The binder, an antibody Fv, covered a patch of helices and adjoining loops on a TIGR02293-family antitoxin component of a toxin-antitoxin system. Its heavy chain lay against a loop bearing glycines and arginines, and its light chain across the neighbouring helices. All structures and binding effects described here were computed, not measured.

Target: MVALTGTGLVPKRRGKLVLKEQSSDILLGGRARFDDRISIYRLTEEGIPLTAIIKFVSSVPMLKDEQVLAKIIGLSERTLHRRLKTPDEPLNPEQSARAVRFAQVLAKAEDIFGSSEEAQEWMAKPAMGLDGHKPVDLLTNPIGFELVDEFLTRLEYGVYQ

Starting design: VH: QVQLVQSGAEVKKPGASVKVSCKASGYTFTDYSINWMRQAPGQGLEWMGWIDAKSGTTKYADKFQGRVTFTLDTSISTAYMELSRLRSDDTAVYYCARTKYGNGQLDYWGQGTLVTVSS VL: DVVMTQSPLSLPVTLGQPASISCRSSQSLTVLDKVSFLHWYLQKPGQSPQLLIYKGSNRFSGVPDRFSGSGSGTDFTLKISRVEAEDVGVYYCMQGFHDPYTFGQGTKLEIK

Modelled complex:
Amino acid sequence: MVALTGTGLVPKRRGKLVLKEQSSDILLGGRARFDDRISIYRLTEEGIPLTAIIKFVSSVPMLKDEQVLAKIIGLSERTLHRRLKTPDEPLNPEQSARAVRFAQVLAKAEDIFGSSEEAQEWMAKPAMGLDGHKPVDLLTNPIGFELVDEFLTRLEYGVYQ
Amino acid sequence: QVQLVQSGAEVKKPGASVKVSCKASGYTFTDYSINWMRQAPGQGLEWMGWIDAKSGTTKYADKFQGRVTFTLDTSISTAYMELSRLRSDDTAVYYCARTKYGNGQLDYWGQGTLVTVSS
Amino acid sequence: DVVMTQSPLSLPVTLGQPASISCRSSQSLTVLDKVSFLHWYLQKPGQSPQLLIYKGSNRFSGVPDRFSGSGSGTDFTLKISRVEAEDVGVYYCMQGFHDPYTFGQGTKLEIK
Repeated sequence: MVALTGTGLVPKRRGKLVLKEQSSDILLGGRARFDDRISIYRLTEEGIPLTAIIKFVSSVPMLKDEQVLAKIIGLSERTLHRRLKTPDEPLNPEQSARAVRFAQVLAKAEDIFGSSEEAQEWMAKPAMGLDGHKPVDLLTNPIGFELVDEFLTRLEYGVYQ
Repeated sequence: QVQLVQSGAEVKKPGASVKVSCKASGYTFTDYSINWMRQAPGQGLEWMGWIDAKSGTTKYADKFQGRVTFTLDTSISTAYMELSRLRSDDTAVYYCARTKYGNGQLDYWGQGTLVTVSS
Repeated sequence: DVVMTQSPLSLPVTLGQPASISCRSSQSLTVLDKVSFLHWYLQKPGQSPQLLIYKGSNRFSGVPDRFSGSGSGTDFTLKISRVEAEDVGVYYCMQGFHDPYTFGQGTKLEIK
């Protein structure tokens, strides 16, 4: 197995480090699986209630900052604050897709880096393999998501050259 | 009107298995998860896990992992709980209840099914 | 497992008087200081549990306004402003946040 690293980024292999209860399982609530794309499509079209996002936030310290949370799901901070008063109302499909996209990347990063803490640290810092962008900043649109997802895939399978 | 109707009481010997049904009506069955709880005589409530009616995804409390299986028949809007290798301390009333996204907000409950395990 | 501790466990009350039930969790149930994954259920004699209060303070449909929930973090309270005969039963708090979901021991409310 060959790992390619950008400046300062090295995937860890701590033996059989198994993340207990993936934070993404909290977001999906059993309604969908990341390896079942049709289930993800149905979930996001139906809309994810803000309650599910809030429960997910508790497992992801970087999202406890309302500014970061609002950015990820595509709301203004003021709108997020207002929506917290009616948390059972579902997000629209675009906002729901953003939340799922973030959770997908986080889950993949957790597998590669071996912990949620390290995955979140990676997401919040500039990455040379992503042209100096922070992974979290790229997740605001579908192209950025593809860039981050492809980067993690290469990291996972040890692509070189 | 939302309603969850469970199968009737059962008497079992230790080592046997029991399968309790929970038939839903008055709502779109696949929009919710079904949670299972039990209550031993004179005791409090204990959560056993859930099954999502759309995906069939299950979550089992660690205590029951390996002994309990949740299944569905969506064509008749019914969830099932099977508990194997029964012991006398499995004597309880078993409840199903629904929630949307597994947050423990159990808005409608079945009437309960008494399972008695005795030799 | 998150331990949910109710107090008191037995609560005899005179009709028309207020009642208060405390629930304490061994871990915080509140996110963003705003949303609590704490629910209250009433099990009337011979019946299955019924939802009263969800997410700390929201009354479920059909629940009279004499019931109210409050609290955050690890400390929660259910209040009944004026107890009626139909309020007799066992009250449970429940957390739906940490795996496994757990209930308090129950508080049995009886009319004196």

Binder residues carry H: (heavy) or L: (light), and target residues have no prefix. Numbering is sequential along each chain. Each mutant was made from the baseline, the best design up to that point.

## Mutant 1: H:104, L:37

With G to S at position H:104 and F to W at position L:37, computed binding went up sharply. The tryptophan met T51, I54 and K55 as phenylalanine had, perhaps covering them more fully, while the serine only grazed K55. H:Y101 gained packing against L28 and a hydrogen bond to the L27 backbone, though three backbone hydrogen bonds disappeared elsewhere. Both mutations entered the baseline, their separate effects unknown.

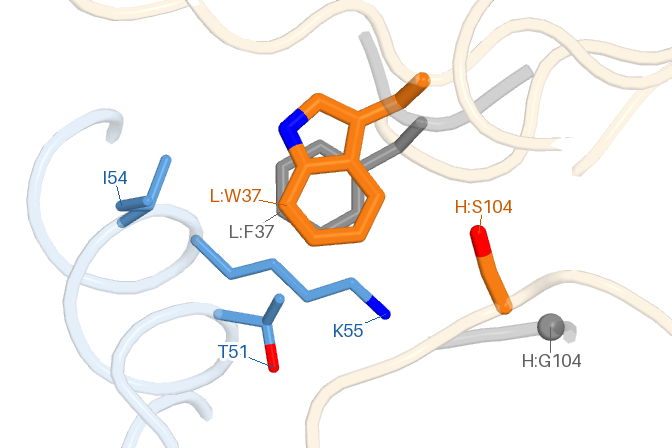
F to W at L:37 and G to S at H:104, with old side chains gray, new ones orange, and target residues T51, I54 and K55 blue. Each close-up shows one of several predicted models, with close polar atoms joined by dashes; the text goes by what most predictions agree on, which may be fewer bonds.

## Mutant 2: H:101

Y to Q at position H:101 sent computed binding far down. Tyrosine had nestled among L28, R31, L43, P49 and A52 while bonding to the L27 backbone. Glutamine hydrogen-bonded to R31 but touched only that residue and P49, probably leaving this largely hydrophobic pocket underfilled.

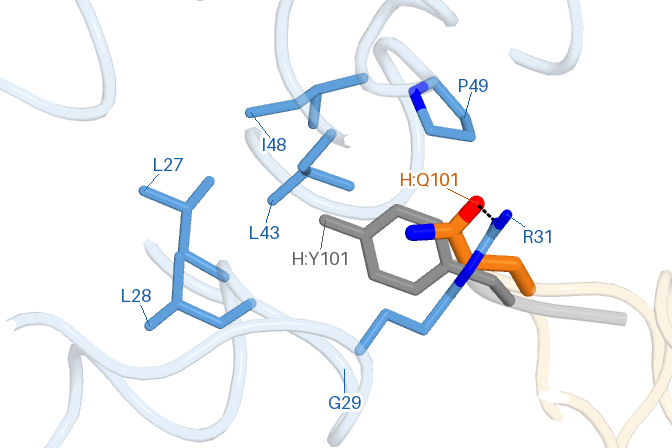
Y to Q at H:101, with L27, L28, R31 and P49.

## Mutant 3: H:55, H:104, L:54

After S to R at positions H:55 and H:104, plus Y to D at framework position L:54, computed binding went down. H:R55 traded a hydrogen bond to the G30 backbone for a salt bridge with D36. Each new residue also approached a like charge (R33, K55 and D88, respectively), so repulsion may have outweighed that bridge.

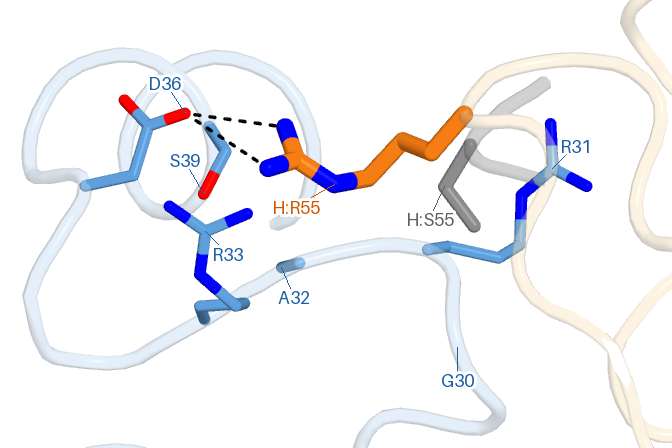
S to R at H:55, with G30, R31, R33 and D36.

## Mutant 4: H:104

S to Y at position H:104 left computed binding about level. The ring rested against A52 and K55, adding contact that serine lacked, but neighbouring H:N103 lost hydrogen bonds to K55 and D88. Gains and losses may have cancelled, and serine stayed.

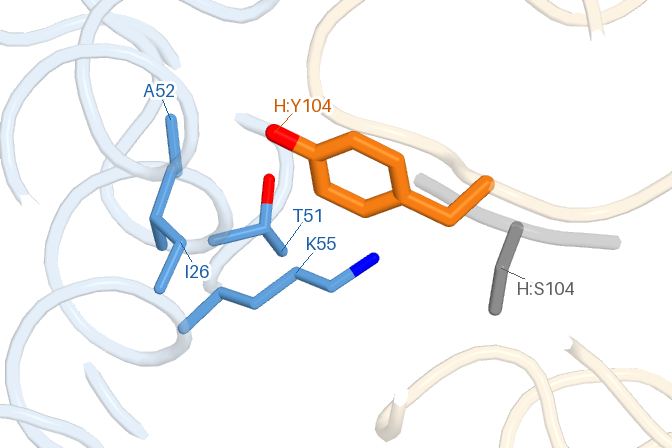
S to Y at H:104, with A52 and K55.

## Mutant 5: H:101, L:32

Pairing Y to D at position H:101 with L to Y at position L:32 brought computed binding down. Aspartate gave up the pocket contacts for a salt bridge with R31, while H:D52 lost its own bridge to that arginine. L:Y32 kept leucine's contacts with K64 and L84, added I54, V57, E66 and L69, and hydrogen-bonded to the L63 backbone, apparently without making up the loss.

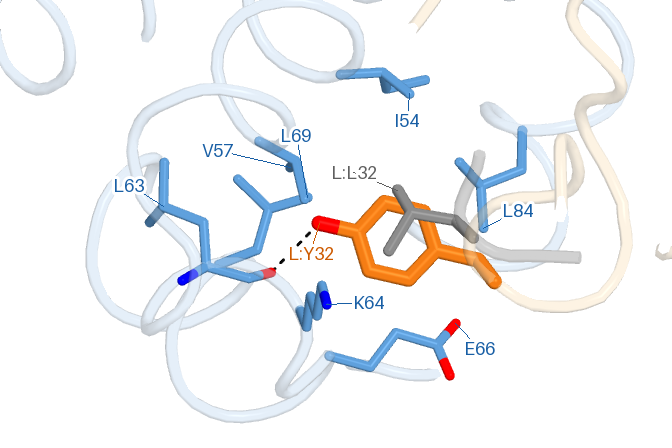
L to Y at L:32, with V57, L63, K64 and L84.

## Mutant 6: H:101

On changing Y to W at position H:101, computed binding went down. Tryptophan preserved the L27 hydrogen bond and all of tyrosine's packing partners, even adding I48, so the contacts did not explain the decline.

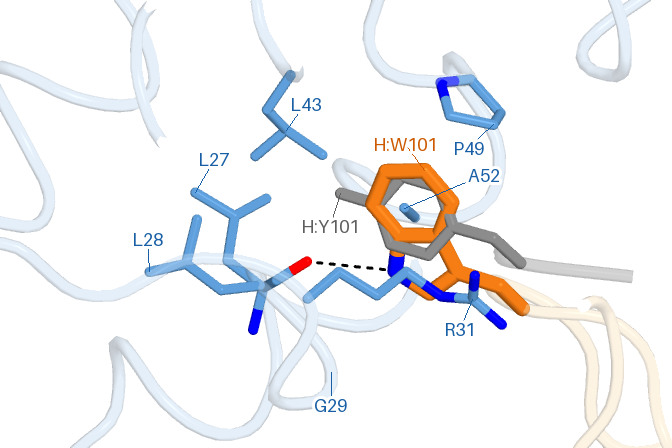
Y to W at H:101, with L27, L28, L43 and P49.

## Mutant 7: H:30, H:54, H:101

This mutant combined T to D at position H:30, K to V at position H:54 and Y to W at position H:101. Computed binding went down. H:D30 kept the backbone hydrogen bond to R31. Valine removed a positive charge near R31 but also the salt bridge with E46, and tryptophan occupied the pocket without bonding to L27. The tryptophan alone had already produced a similar drop.

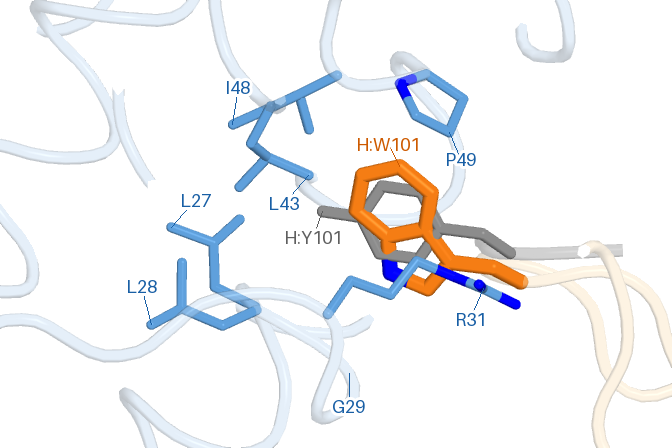
Y to W at H:101, with L27, R31, I48 and P49.

## Mutant 8: H:52, H:101, H:104

Together, D to W at position H:52, Y to F at position H:101 and S to F at position H:104 drove computed binding steeply down. H:W52 lay against G29 and G30, bonding to the G29 backbone but forfeiting the R31 salt bridge. H:F101 filled the pocket yet had no hydroxyl to offer L27. H:F104 leaned on K55, and H:N103 again lost its hydrogen bonds. The added bulk seemingly could not replace these polar contacts.

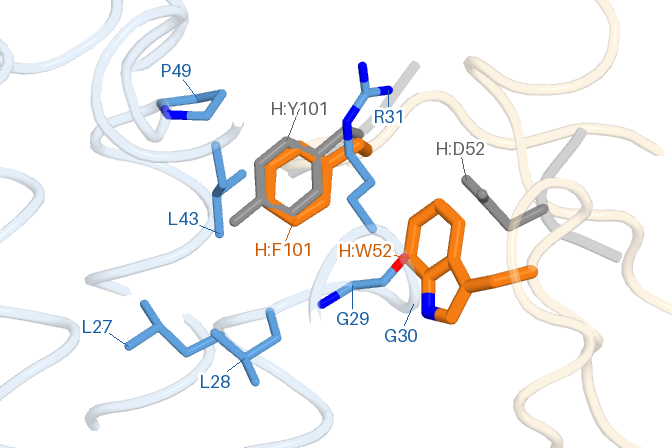
Y to F at H:101 and D to W at H:52, with L27, G29, G30 and R31.

## Mutant 9: H:55, H:101

With S to E at position H:55 and Y to Q at position H:101, computed binding went far down. Glutamate touched R31 but lost serine's bond to G30 and sat near the negative D36. Glutamine again reached only R31 and P49, and judging from mutant 2, it could have accounted for the fall by itself.

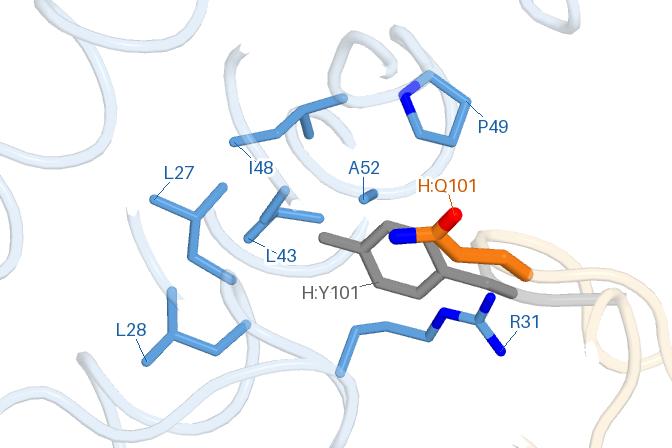
Y to Q at H:101, with L28, R31, L43 and P49.

## Mutant 10: H:101

Y to D at position H:101, this time alone, took computed binding down heavily. The complex could not be modelled reliably, so no new contacts could be read, but a short, charged side chain would be expected to suit this pocket poorly. The milder fall of mutant 5 suggested that L:Y32 had partly compensated there.

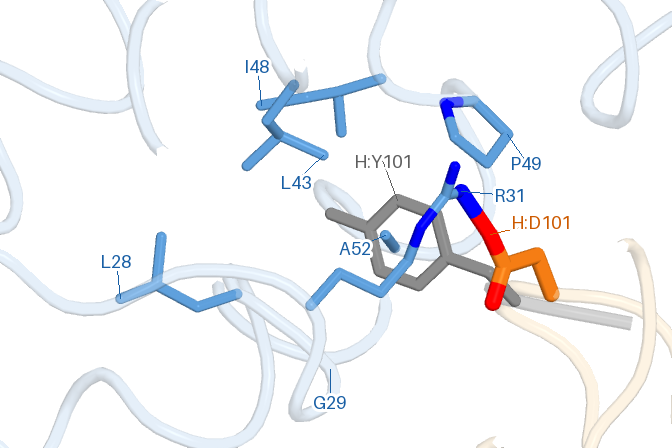
Y to D at H:101, with L28, R31, L43 and A52.

## Mutant 11: H:57

Following T to I at position H:57, computed binding went up. Isoleucine retained threonine's contact with G30 and extended to R33, while H:W50 settled against G29 and G30. A larger, nonpolar side chain probably fitted this loop better, since glycines allow close approach and arginine has a hydrocarbon stem. The mutation joined the baseline.

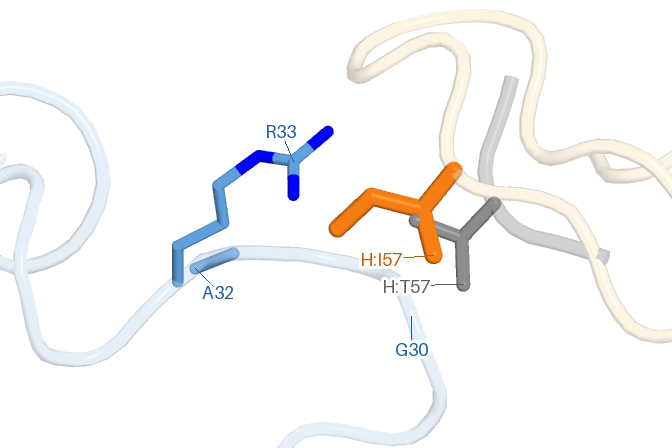
T to I at H:57, with G30, A32 and R33.

## Mutant 12: H:101, L:32, L:34

Y to I at position H:101 came with L to G at position L:32 and K to N at position L:34, and computed binding went down sharply. No dependable placement on the target emerged. The mutations removed the pocket's aromatic ring, leucine's packing against V57 and K64, and lysine's salt bridge with E66, any of which could have mattered.

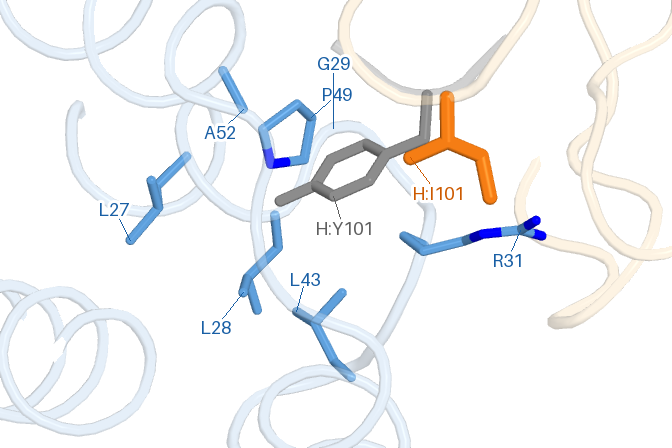
Y to I at H:101, overlaid on the baseline's pose, with L27, L28, R31 and P49.

## Mutant 13: H:52, H:54, L:97

Combining D to N at position H:52, K to E at position H:54 and F to L at position L:97 moved computed binding up. Asparagine stayed against G30 but lost the R31 salt bridge. Glutamate touched R31 as lysine had, without the bridge to E46, and leucine kept phenylalanine's contacts with K55 and S58. Relief of repulsion beside R31 may have helped, though no mutation was tested alone. All three were carried forward.

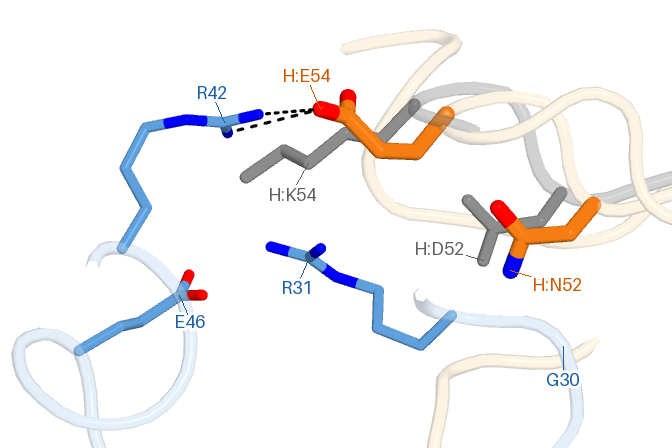
D to N at H:52 and K to E at H:54, with G30, R31 and E46.

## Mutant 14: H:101

On this baseline, Y to W at position H:101 left computed binding essentially unchanged. Tryptophan bonded to the backbones of both L27 and L28, gaining G47 but losing A52, and H:E54 formed a salt bridge with R31. The contrast with mutant 6 suggested that tolerance of the larger ring depended on its neighbours. Tyrosine was retained.

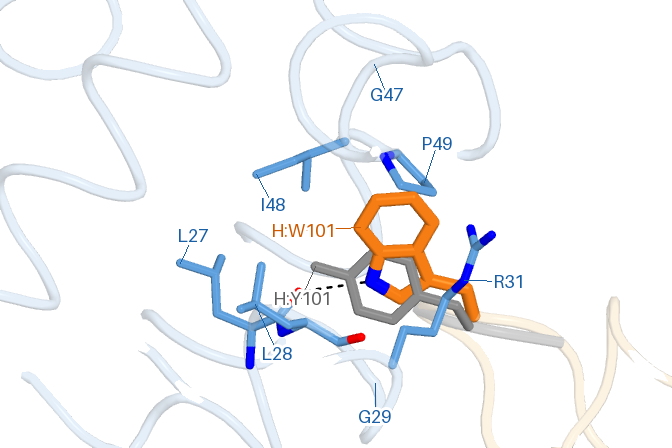
Y to W at H:101, with L27, L28, R31 and G47.

## Mutant 15: L:37

With W to Y at position L:37, computed binding held roughly steady. Tyrosine still lay against I54 and K55, and replaced packing at T51 with hydrogen bonds to its side chain and backbone. The exchange appeared even, and the baseline kept tryptophan.

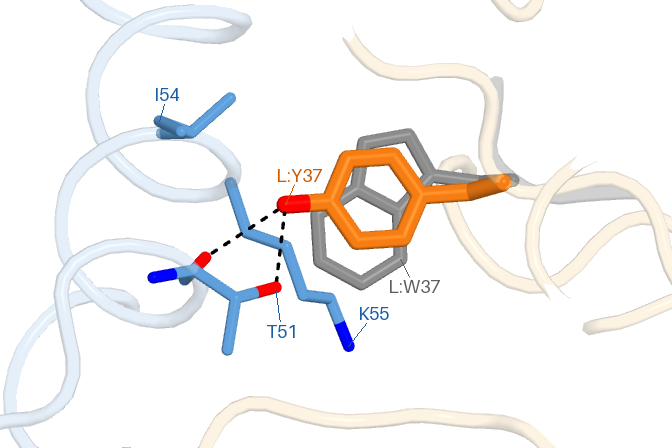
W to Y at L:37, with T51, I54 and K55.

## Mutant 16: H:57, L:96, L:101

I to G at position H:57, G to H at position L:96 and Y to T at position L:101 pushed computed binding far down. Glycine abandoned the contacts with G30, A32 and R33, and threonine lost tyrosine's hydrogen bond to K55, although L:H96 kept its backbone bond there. Shortening side chains at two separate sites plausibly caused the fall.

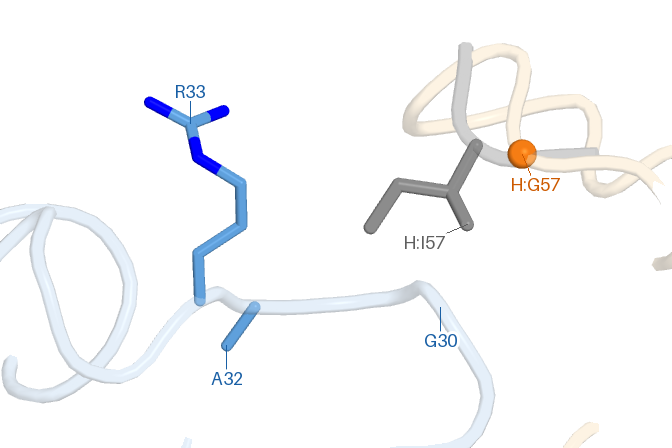
I to G at H:57, with G30, A32 and R33.

## What the predictions favor

Mutant 13 was the best design overall, with a confidently modelled interface and computed binding far above the start. It carried H:N52, H:E54, H:I57, H:S104, L:W37 and L:L97.

Final design: VH: QVQLVQSGAEVKKPGASVKVSCKASGYTFTDYSINWMRQAPGQGLEWMGWINAESGITKYADKFQGRVTFTLDTSISTAYMELSRLRSDDTAVYYCARTKYGNSQLDYWGQGTLVTVSS VL: DVVMTQSPLSLPVTLGQPASISCRSSQSLTVLDKVSWLHWYLQKPGQSPQLLIYKGSNRFSGVPDRFSGSGSGTDFTLKISRVEAEDVGVYYCMQGLHDPYTFGQGTKLEIK

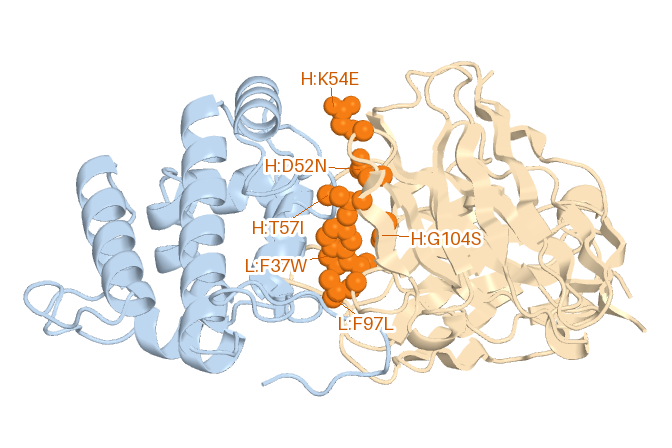
The whole final complex, target pale blue and binder pale orange, with side chains that differ from the start as orange spheres.

The predictions favor tyrosine at H:101, where a ring fills the pocket around L28, L43 and P49 and a hydrogen-bond donor reaches the L27 backbone. Only tryptophan matched it, and only in one setting. Along the loop from G30 to R33, they favor isoleucine at H:57 and a small hydrogen-bonding serine at H:55, with H:N52 and H:E54 supported as a set alongside L:L97. On the helical face, they favor tryptophan or tyrosine at L:37 against T51, I54 and K55, and probably a bulky residue at L:32 and a tyrosine at L:101 to bond with K55.

They disfavor non-aromatic residues at H:101. Less certainly, because these mutations came in groups, they also disfavor trimming packing residues to glycine and placing like charges beside R33, D36, K55 or D88.